The target is an anti-sigma factor antagonist from Actinoplanes.

Target sequence: MRPFVSGSPDSEPVTPVTGLTAGGDELTIRLAGELDGSTAPSLRAQLENMIAVGPVQRVLVDLSGVDFCDSATVRVFVVLAAALAGRGAELRLHGARPHIAWLLRRLGAAHLLSER

Starting nanobody binder, numbered sequentially along the chain: QVQLQESGGGLVQPGGSLRLSCAASGSTISLYIMGWYRQDPGKGRELVALIDSDGDAAYAGSVKGRFTISRDNAKNTVYLEMSSLKPEDTAVYYCNAQPLAKSSYDNSFWGQGTQVTVSS

The predicted pose of the binder on its target:
């Protein structure tokens, strides 16, 4: 089996979003699994829909369940962060496992990380 | 675009060693973050090792101290030296190339995989 296959008939439609929590002006979106080019378009659409629902000031993307991330996914985060900044809000990535954080720093998302 | 061909997999006893190779063509590996991932049937991909264009490497905790990733830009090839192999290292191993260029983010590129089987 190839590492990823767009539209594969052998897998359920993969939804990388596993949770959503809203509190005050903050939205927390939990992601899990492999985030790559096959999931990036649907992930972008899902995140855009979630952040369109009201006066969110901070979007916190929890990556603790993410096993793989590539530059296609980094672009989703970068584009969404820019869109949020245009409305005075911010996007932050947190909980990334060490190798995901290592990649994010090198693929252009270092400024989005909020490592604790 | 870069095309990746893995080789060097096989059947090995616990405690044994293997060297995997990932030969690249169509582009130079100096333009990419290179990596090795592995996958058991029915499971997601697991990181094994990453190496950036400067030669800095990162490893999954389960393989640190046993596996070494390296790159040879002159041969356009990335290696994974695997030692002290365990049955849990059994998987298909995939080479991966992630473009460094920031003007347009592209999907990563994958090889076809090479099977490593550690039989107890």
């Amino acid at each position: 089996m190839r590492p990823f296959v767009s539209g594969s008939p052998d897998s359920e439609p993969v939804t990388p979003v596993t949770g959503l929590t809203a509190g005050g002006d903050e939205l927390t979106i939990r992601l899990a699994g492999e985030l790559d080019g096959s999931t990036a378009p649907s992930l972008r659409a899902q995140l855009e829909n979630m952040i369109a629902v009201g006066p969110v000031q901070r979007v916190l993307v929890d990556l603790s369940g993410v096993d793989f991330c590539d530059s296609a996914t980094v672009r989703v985060f970068v584009v969404l962060a820019a869109a949020l900044a245009g409305r005075g809000a911010e996007l932050r990535l947190h909980g990334a496992r060490p190798h995901i954080a290592w990649l994010l720093r090198r693929l252009g998302a270092a400024h989005l990380l909020s490592e604790r | 675009q870069v095309q990746l061909q893995e080789s060097g997999g096989g059947l090995v006893q616990p405690g044994g060693s293997l060297r995997l190779s990932c030969a690249a063509s169509g582009s130079t590996i100096s333009l990419y973050i290179m990596g090795w991932y592995r996958q058991d049937p029915g499971k997601g991909r697991e990181l094994v090792a990453l190496i950036d264009s400067d030669g800095d490497a990162a490893y999954a905790g389960s393989v640190k101290g046993r596996f070494t990733i390296s790159r040879d830009n002159a041969k356009n090839t990335v290696y994974l030296e695997m030692s002290s192999l365990k049955p849990e290292d059994t998987a298909v191993y995939y080479c991966n190339a992630q473009p460094l260029a920031k003007s347009s983010y592209d999907n990563s590129f994958w090889g076809q995989g090479t099977q490593v089987t550690v039989s107890s």

All structures and outcomes here were computed with a model, and remain plausible predictions that no measurement has checked.

## Design 1

Binder Ile33, in CDR1, lay against target Trp102, Leu103, Arg106 and Leu107, and was changed to Phe. In the model, this appeared to leave the binder worse at binding the target. Phe33 kept only Arg106 and Leu107, suggesting that the ring fitted this helical surface less well than a compact, branched side chain. The starting sequence remained the working design.

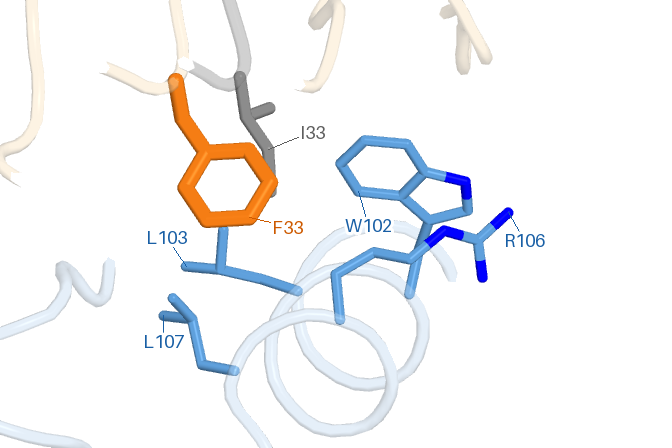
Ile33 to Phe, with the old side chain in gray, the new one in orange, and target Trp102, Leu103, Arg106 and Leu107 in blue. In every panel, a dashed line is a polar contact in that particular model; some don't hold up in repeat predictions, and the text doesn't count them.

## Design 2

Ile51 to Phe replaced a CDR2 residue that only grazed target Trp102. With this replacement, predicted affinity fell, and Ile51 was kept. The ring also just grazed Trp102, so the contacts did not explain the loss.

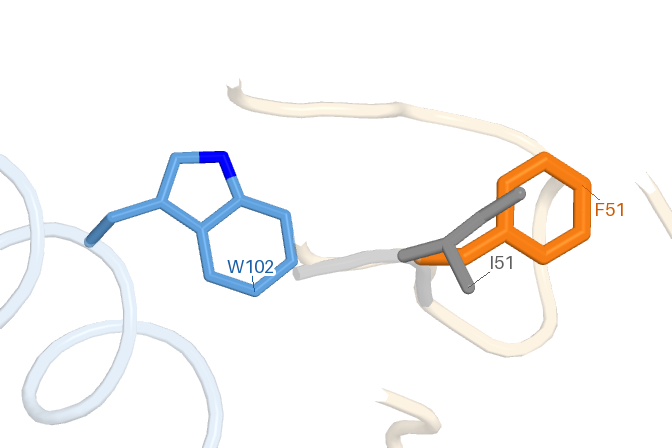
Ile51 to Phe beside target Trp102.

## Design 3

Binder Leu100, in CDR3, made only marginal contact with target Arg106 and was changed to Tyr. The modelled effect was to improve binding, and this became the working design. Tyr100 rested against Arg106, plausibly because an aromatic face suits arginine's flat, charged end. The gain came although binder Gln98 lost its hydrogen bond to the backbone of target Ser71.

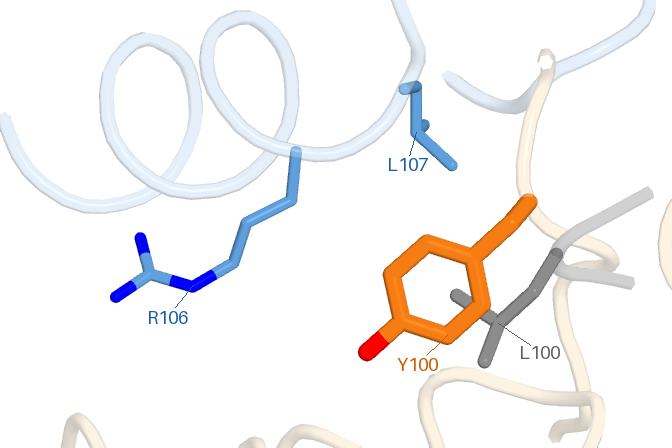
Leu100 to Tyr beside target Arg106 and Leu107.

## Design 4

This design combined Leu31 to Ile and Tyr32 to Lys in CDR1 with Ala58 to Phe in CDR2. Of the old residues, only Ala58 had a steady partner, target Trp102. The binder was predicted to outperform the working design, and all three replacements were carried forward.

Phe58 spread across target Pro98, His99 and Trp102, while Ile31 found no lasting contact. Lys32 met target Arg106, which binder Ile33 and Tyr100 gave up. Binder Asn96 also reached target Phe68, and binder Gln98 hydrogen-bonded to the backbone of target Cys69. Broader burial under Phe58 may have helped, but no replacement was tested alone.

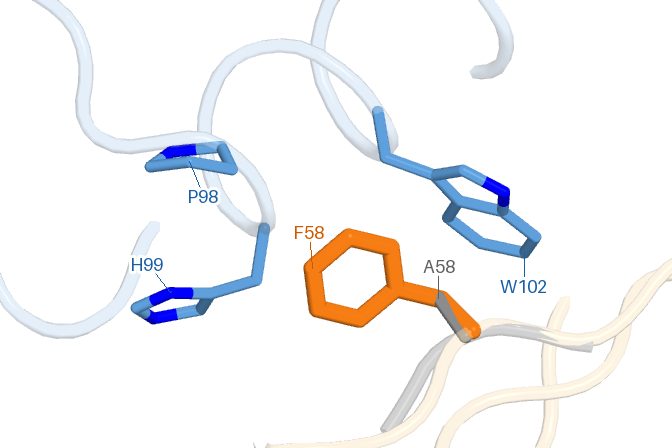
Ala58 to Phe beside target Pro98, His99 and Trp102.

## Design 5

Binder Ile33, now against target Trp102, Leu103 and Leu107, was changed to Asp. The computed verdict was a probably worse binder, and Ile33 stayed. Asp33 touched target Trp102 and Arg106 but neither leucine, while binder Gln39 picked up target Phe4. A carboxylate was probably a poor match for this nonpolar patch, even with an arginine nearby.

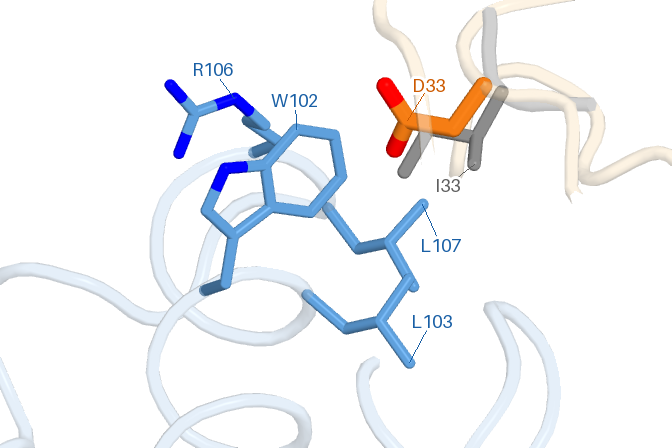
Ile33 to Asp among target Trp102, Leu103, Arg106 and Leu107.

## Design 6

Leu50 to Asn in CDR2 came with Asn96 to Arg and Ser108 to Tyr in CDR3. On the target, Leu50 had touched Trp102 and Leu103, Asn96 had touched Phe68, and Ser108 had hydrogen-bonded to Asp70. In the model, the set appeared to leave binding far worse, and it was dropped.

The binder shifted. Asn50 kept only Trp102, Arg96 stayed on Phe68, and Tyr108 left Asp70 to touch Phe68 and hydrogen-bond to target Asp36. Binder Gln98 switched its hydrogen bond from target Cys69 to Ser71. Lost nonpolar packing and crowding by larger side chains could both have contributed.

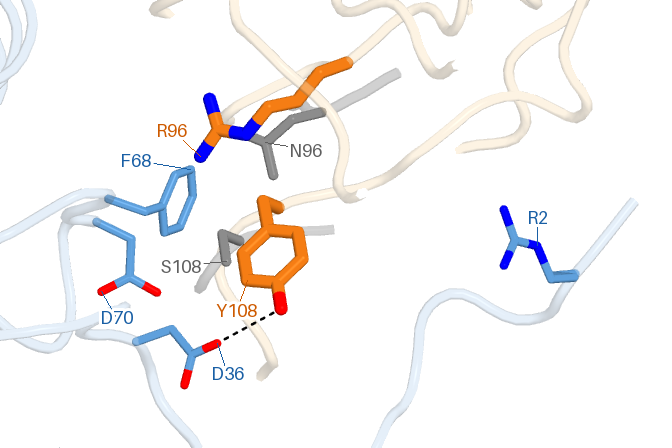
Ser108 to Tyr and Asn96 to Arg near target Asp36, Phe68 and Asp70.

## Design 7

The replacements were Asp52 to Ser in CDR2, and Asn96 to Ser and Tyr105 to Met in CDR3. Asp52 had touched target Trp102 and formed a salt bridge with Arg106. Asn96 had met target Phe68, and Tyr105 had touched target Ala40 and hydrogen-bonded to Arg44. With these changes, predicted affinity fell, so none was kept.

Ser52 retained only Trp102, and Ser96 and Met105 had no stable partners. Binder Ile33 regained Arg106, while binder Gln98 lost its bond to target Cys69. The missing salt bridge was a plausible cause, though not an isolated one.

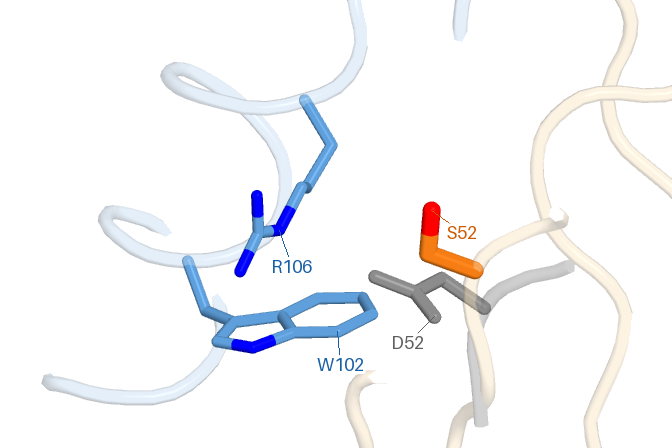
Asp52 to Ser beside target Trp102 and Arg106.

## Design 8

Tyr105 to Leu altered only the CDR3 residue that met target Ala40 and Arg44. It did essentially nothing to modelled binding, and the working design stood. Leu105 held no steady contact, suggesting that the tyrosine's packing and hydrogen bond added little.

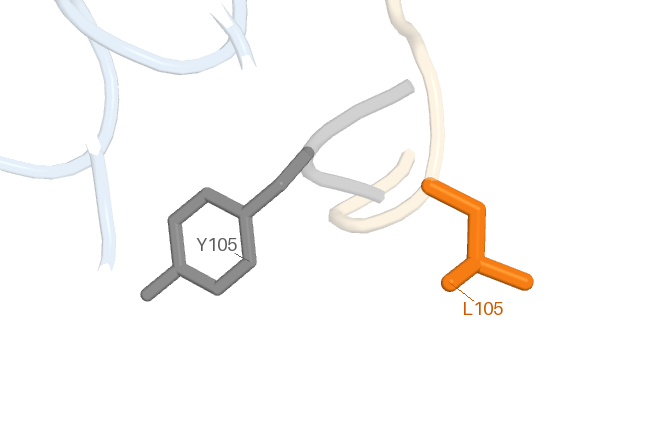
Tyr105 to Leu, with the old binder laid onto the new pose and no target residue close enough to draw.

## Design 9

Ile51 to Pro in CDR2 was joined by Ala101 to Val and Ser108 to Thr in CDR3. Ile51 had grazed target Trp102, Ala101 had no regular partner, and Ser108 had hydrogen-bonded to target Asp70. The binder was predicted to underperform the working design by a wide margin and was set aside. The model could not place it reliably, leaving its contacts unknown. Proline may have disturbed the strand carrying binder Leu50 and Asp52.

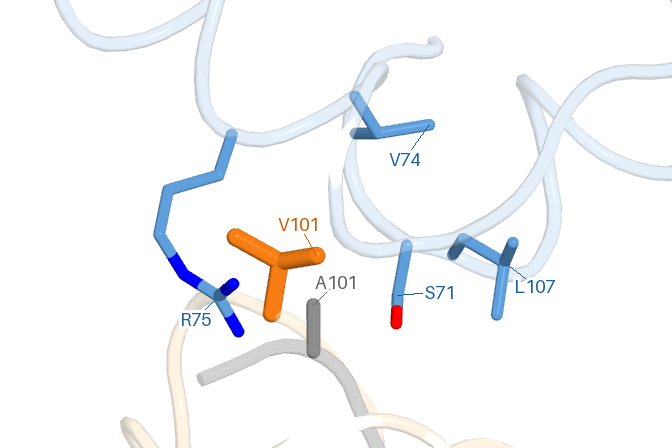
Ala101 to Val with target Ser71, Val74, Arg75 and Leu107.

## Design 10

Binder Gln98, in CDR3, hydrogen-bonded to the backbone of target Cys69 and lay against Asp70. It was changed to Trp. The prediction marked this as probably a far worse binder, and Gln98 stayed.

Trp98 touched target Phe68, Asp70, Leu103 and Leu107, and binder Ile33 regained target Arg106, but the hydrogen bond was gone. The site seemed to favor a slim polar group paired with the backbone over wider nonpolar contact.

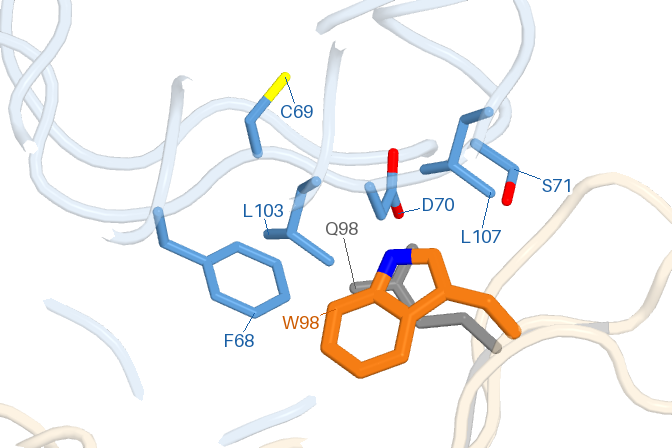
Gln98 to Trp among target Phe68, Cys69, Asp70, Leu103 and Leu107.

## Design 11

CDR2 received Ile51 to Val, Asp52 to Thr and Phe58 to Tyr. On the target, Ile51 had skimmed Trp102, Asp52 had touched it and paired with Arg106, and Phe58 had covered Pro98, His99 and Trp102. In the model, these replacements appeared to weaken binding, and they were not kept.

Tyr58 covered the same residues, and Val51 had no steady contact. Thr52 still touched Trp102 and Arg106 but could not form the salt bridge, again suggesting, without proving, a role for the charge.

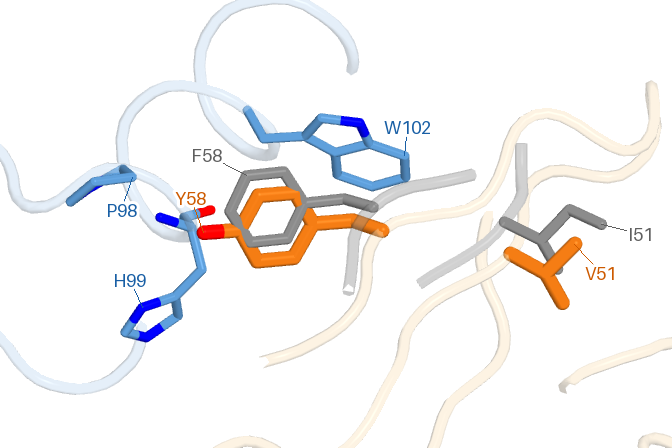
Phe58 to Tyr and Ile51 to Val with target Pro98, His99 and Trp102.

## Design 12

Phe58 to Gly was combined with Ser104 to Ile and Asn107 to Ile in CDR3. Phe58 had covered target Pro98, His99 and Trp102, Ser104 had brushed target Ala72, and Asn107 had no lasting contact. With this set, predicted affinity fell sharply, and the working design stood.

Gly58 scarcely reached Trp102. Ile104 met target Pro41, Arg75 and Val76, and Ile107 met target Gly37. Binder Lys32 and Ala101 gained target Leu107 and Ser71, respectively. These contacts may have failed to offset the missing ring, or the isoleucines may have carried their own cost.

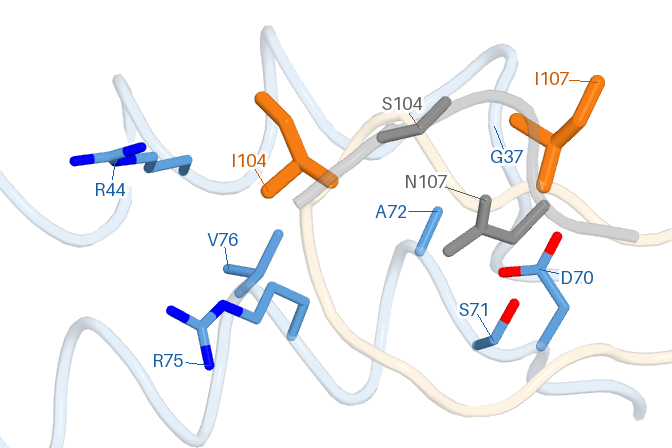
Ser104 to Ile and Asn107 to Ile near target Gly37, Ala72, Arg75 and Val76, with the old binder laid onto the new pose.

## Design 13

Lys32 to Tyr, Ala57 to Thr and Tyr105 to Gly changed one residue in each CDR. On the target, Lys32 had touched Arg106, Ala57 had grazed Trp102, and Tyr105 had met Ala40 and Arg44. The net effect on computed binding was essentially nothing, and the set was not adopted.

Tyr32 lost Arg106, but binder Tyr100 returned to it, perhaps compensating. Thr57 still grazed Trp102, and Gly105 only skimmed target Ser71, Ala72 and Arg75. Binder Gln98 lost its bond to target Cys69, so that bond alone seemed dispensable.

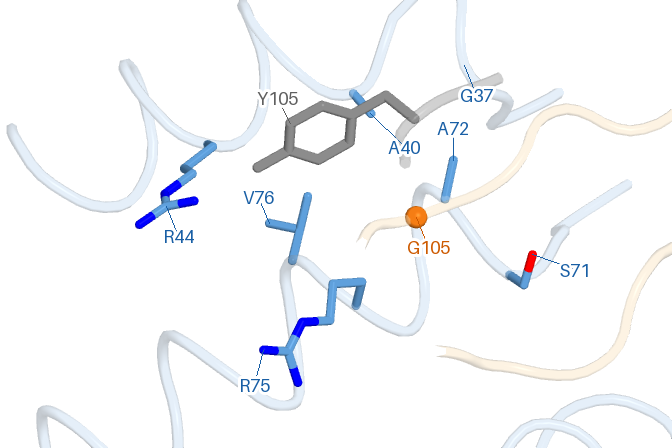
Tyr105 to Gly with target Ala40, Arg44, Ser71, Ala72 and Arg75.

## Design 14

The binder took Ile51 to Leu, Phe58 to Met and Ser108 to Asn. On the target, Ile51 had brushed Trp102, Phe58 had spanned Pro98, His99 and Trp102, and Ser108 had bonded to Asp70. When modelled, the binder underperformed the working design and was dropped.

Leu51 and Asn108 preserved the old contacts, but Met58 missed Pro98. Binder Asn96 and Gln98 lost target Phe68 and Cys69, respectively. Binder Ile33 gained target Arg106, and binder Arg45 gained Phe68 and a salt bridge to target Asp36. One possible cause was that a flexible chain covered the patch less well than a ring.

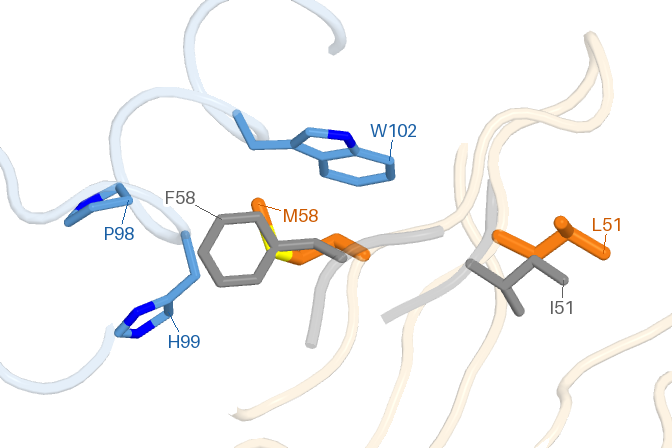
Phe58 to Met and Ile51 to Leu with target Pro98, His99 and Trp102.

## Design 15

Ile33 to Glu accompanied Asp52 to Thr and Asp56 to Gly in CDR2. Ile33 had lain on target Trp102, Leu103 and Leu107. Asp52 had engaged target Trp102 and Arg106, which Asp56 only brushed. The computed verdict was a probably far worse binder, and nothing was carried forward. No dependable pose emerged, so any explanation was tentative, but the set put charge at a nonpolar position and removed the salt-bridging aspartate.

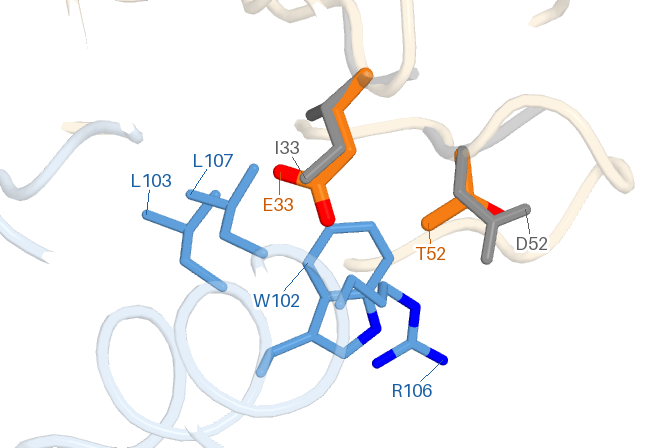
Ile33 to Glu and Asp52 to Thr, laid onto the working design's pose beside target Trp102, Leu103, Arg106 and Leu107.

## Design 16

Asp52 to Trp came with Asn96 to Ile and Phe109 to Asp in CDR3. Asp52 had engaged target Trp102 and Arg106, Asn96 had touched target Phe68, and Phe109 had no stable partner. In the model, the binder appeared no better or worse, and the working design stood.

It sat differently, however, with Trp52 against target Arg75 and Val78 and hydrogen-bonded to the backbone of Leu107. Ile96 and Asp109 made no steady contact. The result therefore said little about tolerance for these residues in the earlier pose.

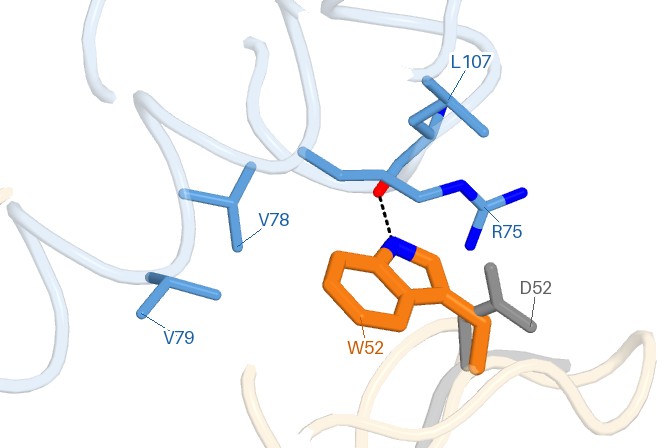
Asp52 to Trp near target Arg75, Val78, Val79 and Leu107, with the old binder laid onto the new pose.

## What the predictions favor

Design 4 was the best overall, carrying Leu31 to Ile, Tyr32 to Lys, Ala58 to Phe and Leu100 to Tyr. It was predicted to bind far better than the start, with a confidently modelled interface.

Final sequence: QVQLQESGGGLVQPGGSLRLSCAASGSTISIKIMGWYRQDPGKGRELVALIDSDGDAFYAGSVKGRFTISRDNAKNTVYLEMSSLKPEDTAVYYCNAQPYAKSSYDNSFWGQGTQVTVSS

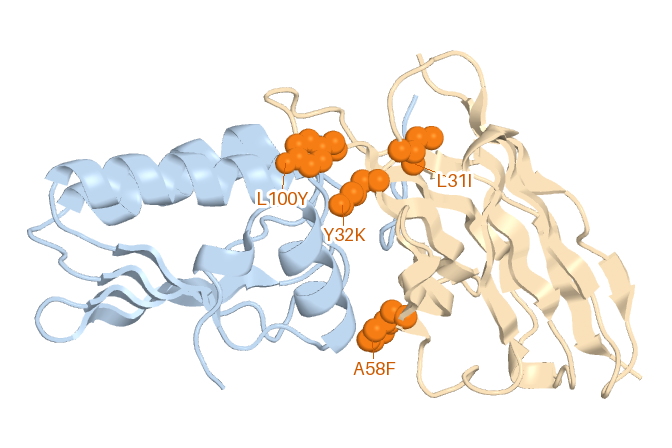
The final complex, with the target in pale blue, the binder in pale orange and side chains that differ from the start as orange spheres.

The predictions favored nonpolar cover for the target helix bearing Pro98, His99, Trp102, Leu103 and Leu107, supplied by a compact Ile33, Leu47, Leu50 and an aromatic ring at binder position 58. Target Arg106 was best served by a salt bridge from binder Asp52, with packing from Lys32 or Tyr100. Along the target loop, binder Tyr37, Asn96 and Trp110 surrounded Phe68, while the modest polar side chains of binder Gln98 and Ser108 met target Cys69 and Asp70. Binder Arg45 held target Pro3 and Phe4, and binder position 105 was tolerant.

Single replacements in the binder argued against Phe or Asp at 33, Phe at 51 and Trp at 98. Combined replacements argued, less directly, against losing the charge at 52 or the ring at 58, making 50 polar, putting proline at 51, or adding bulk at 96 and 108.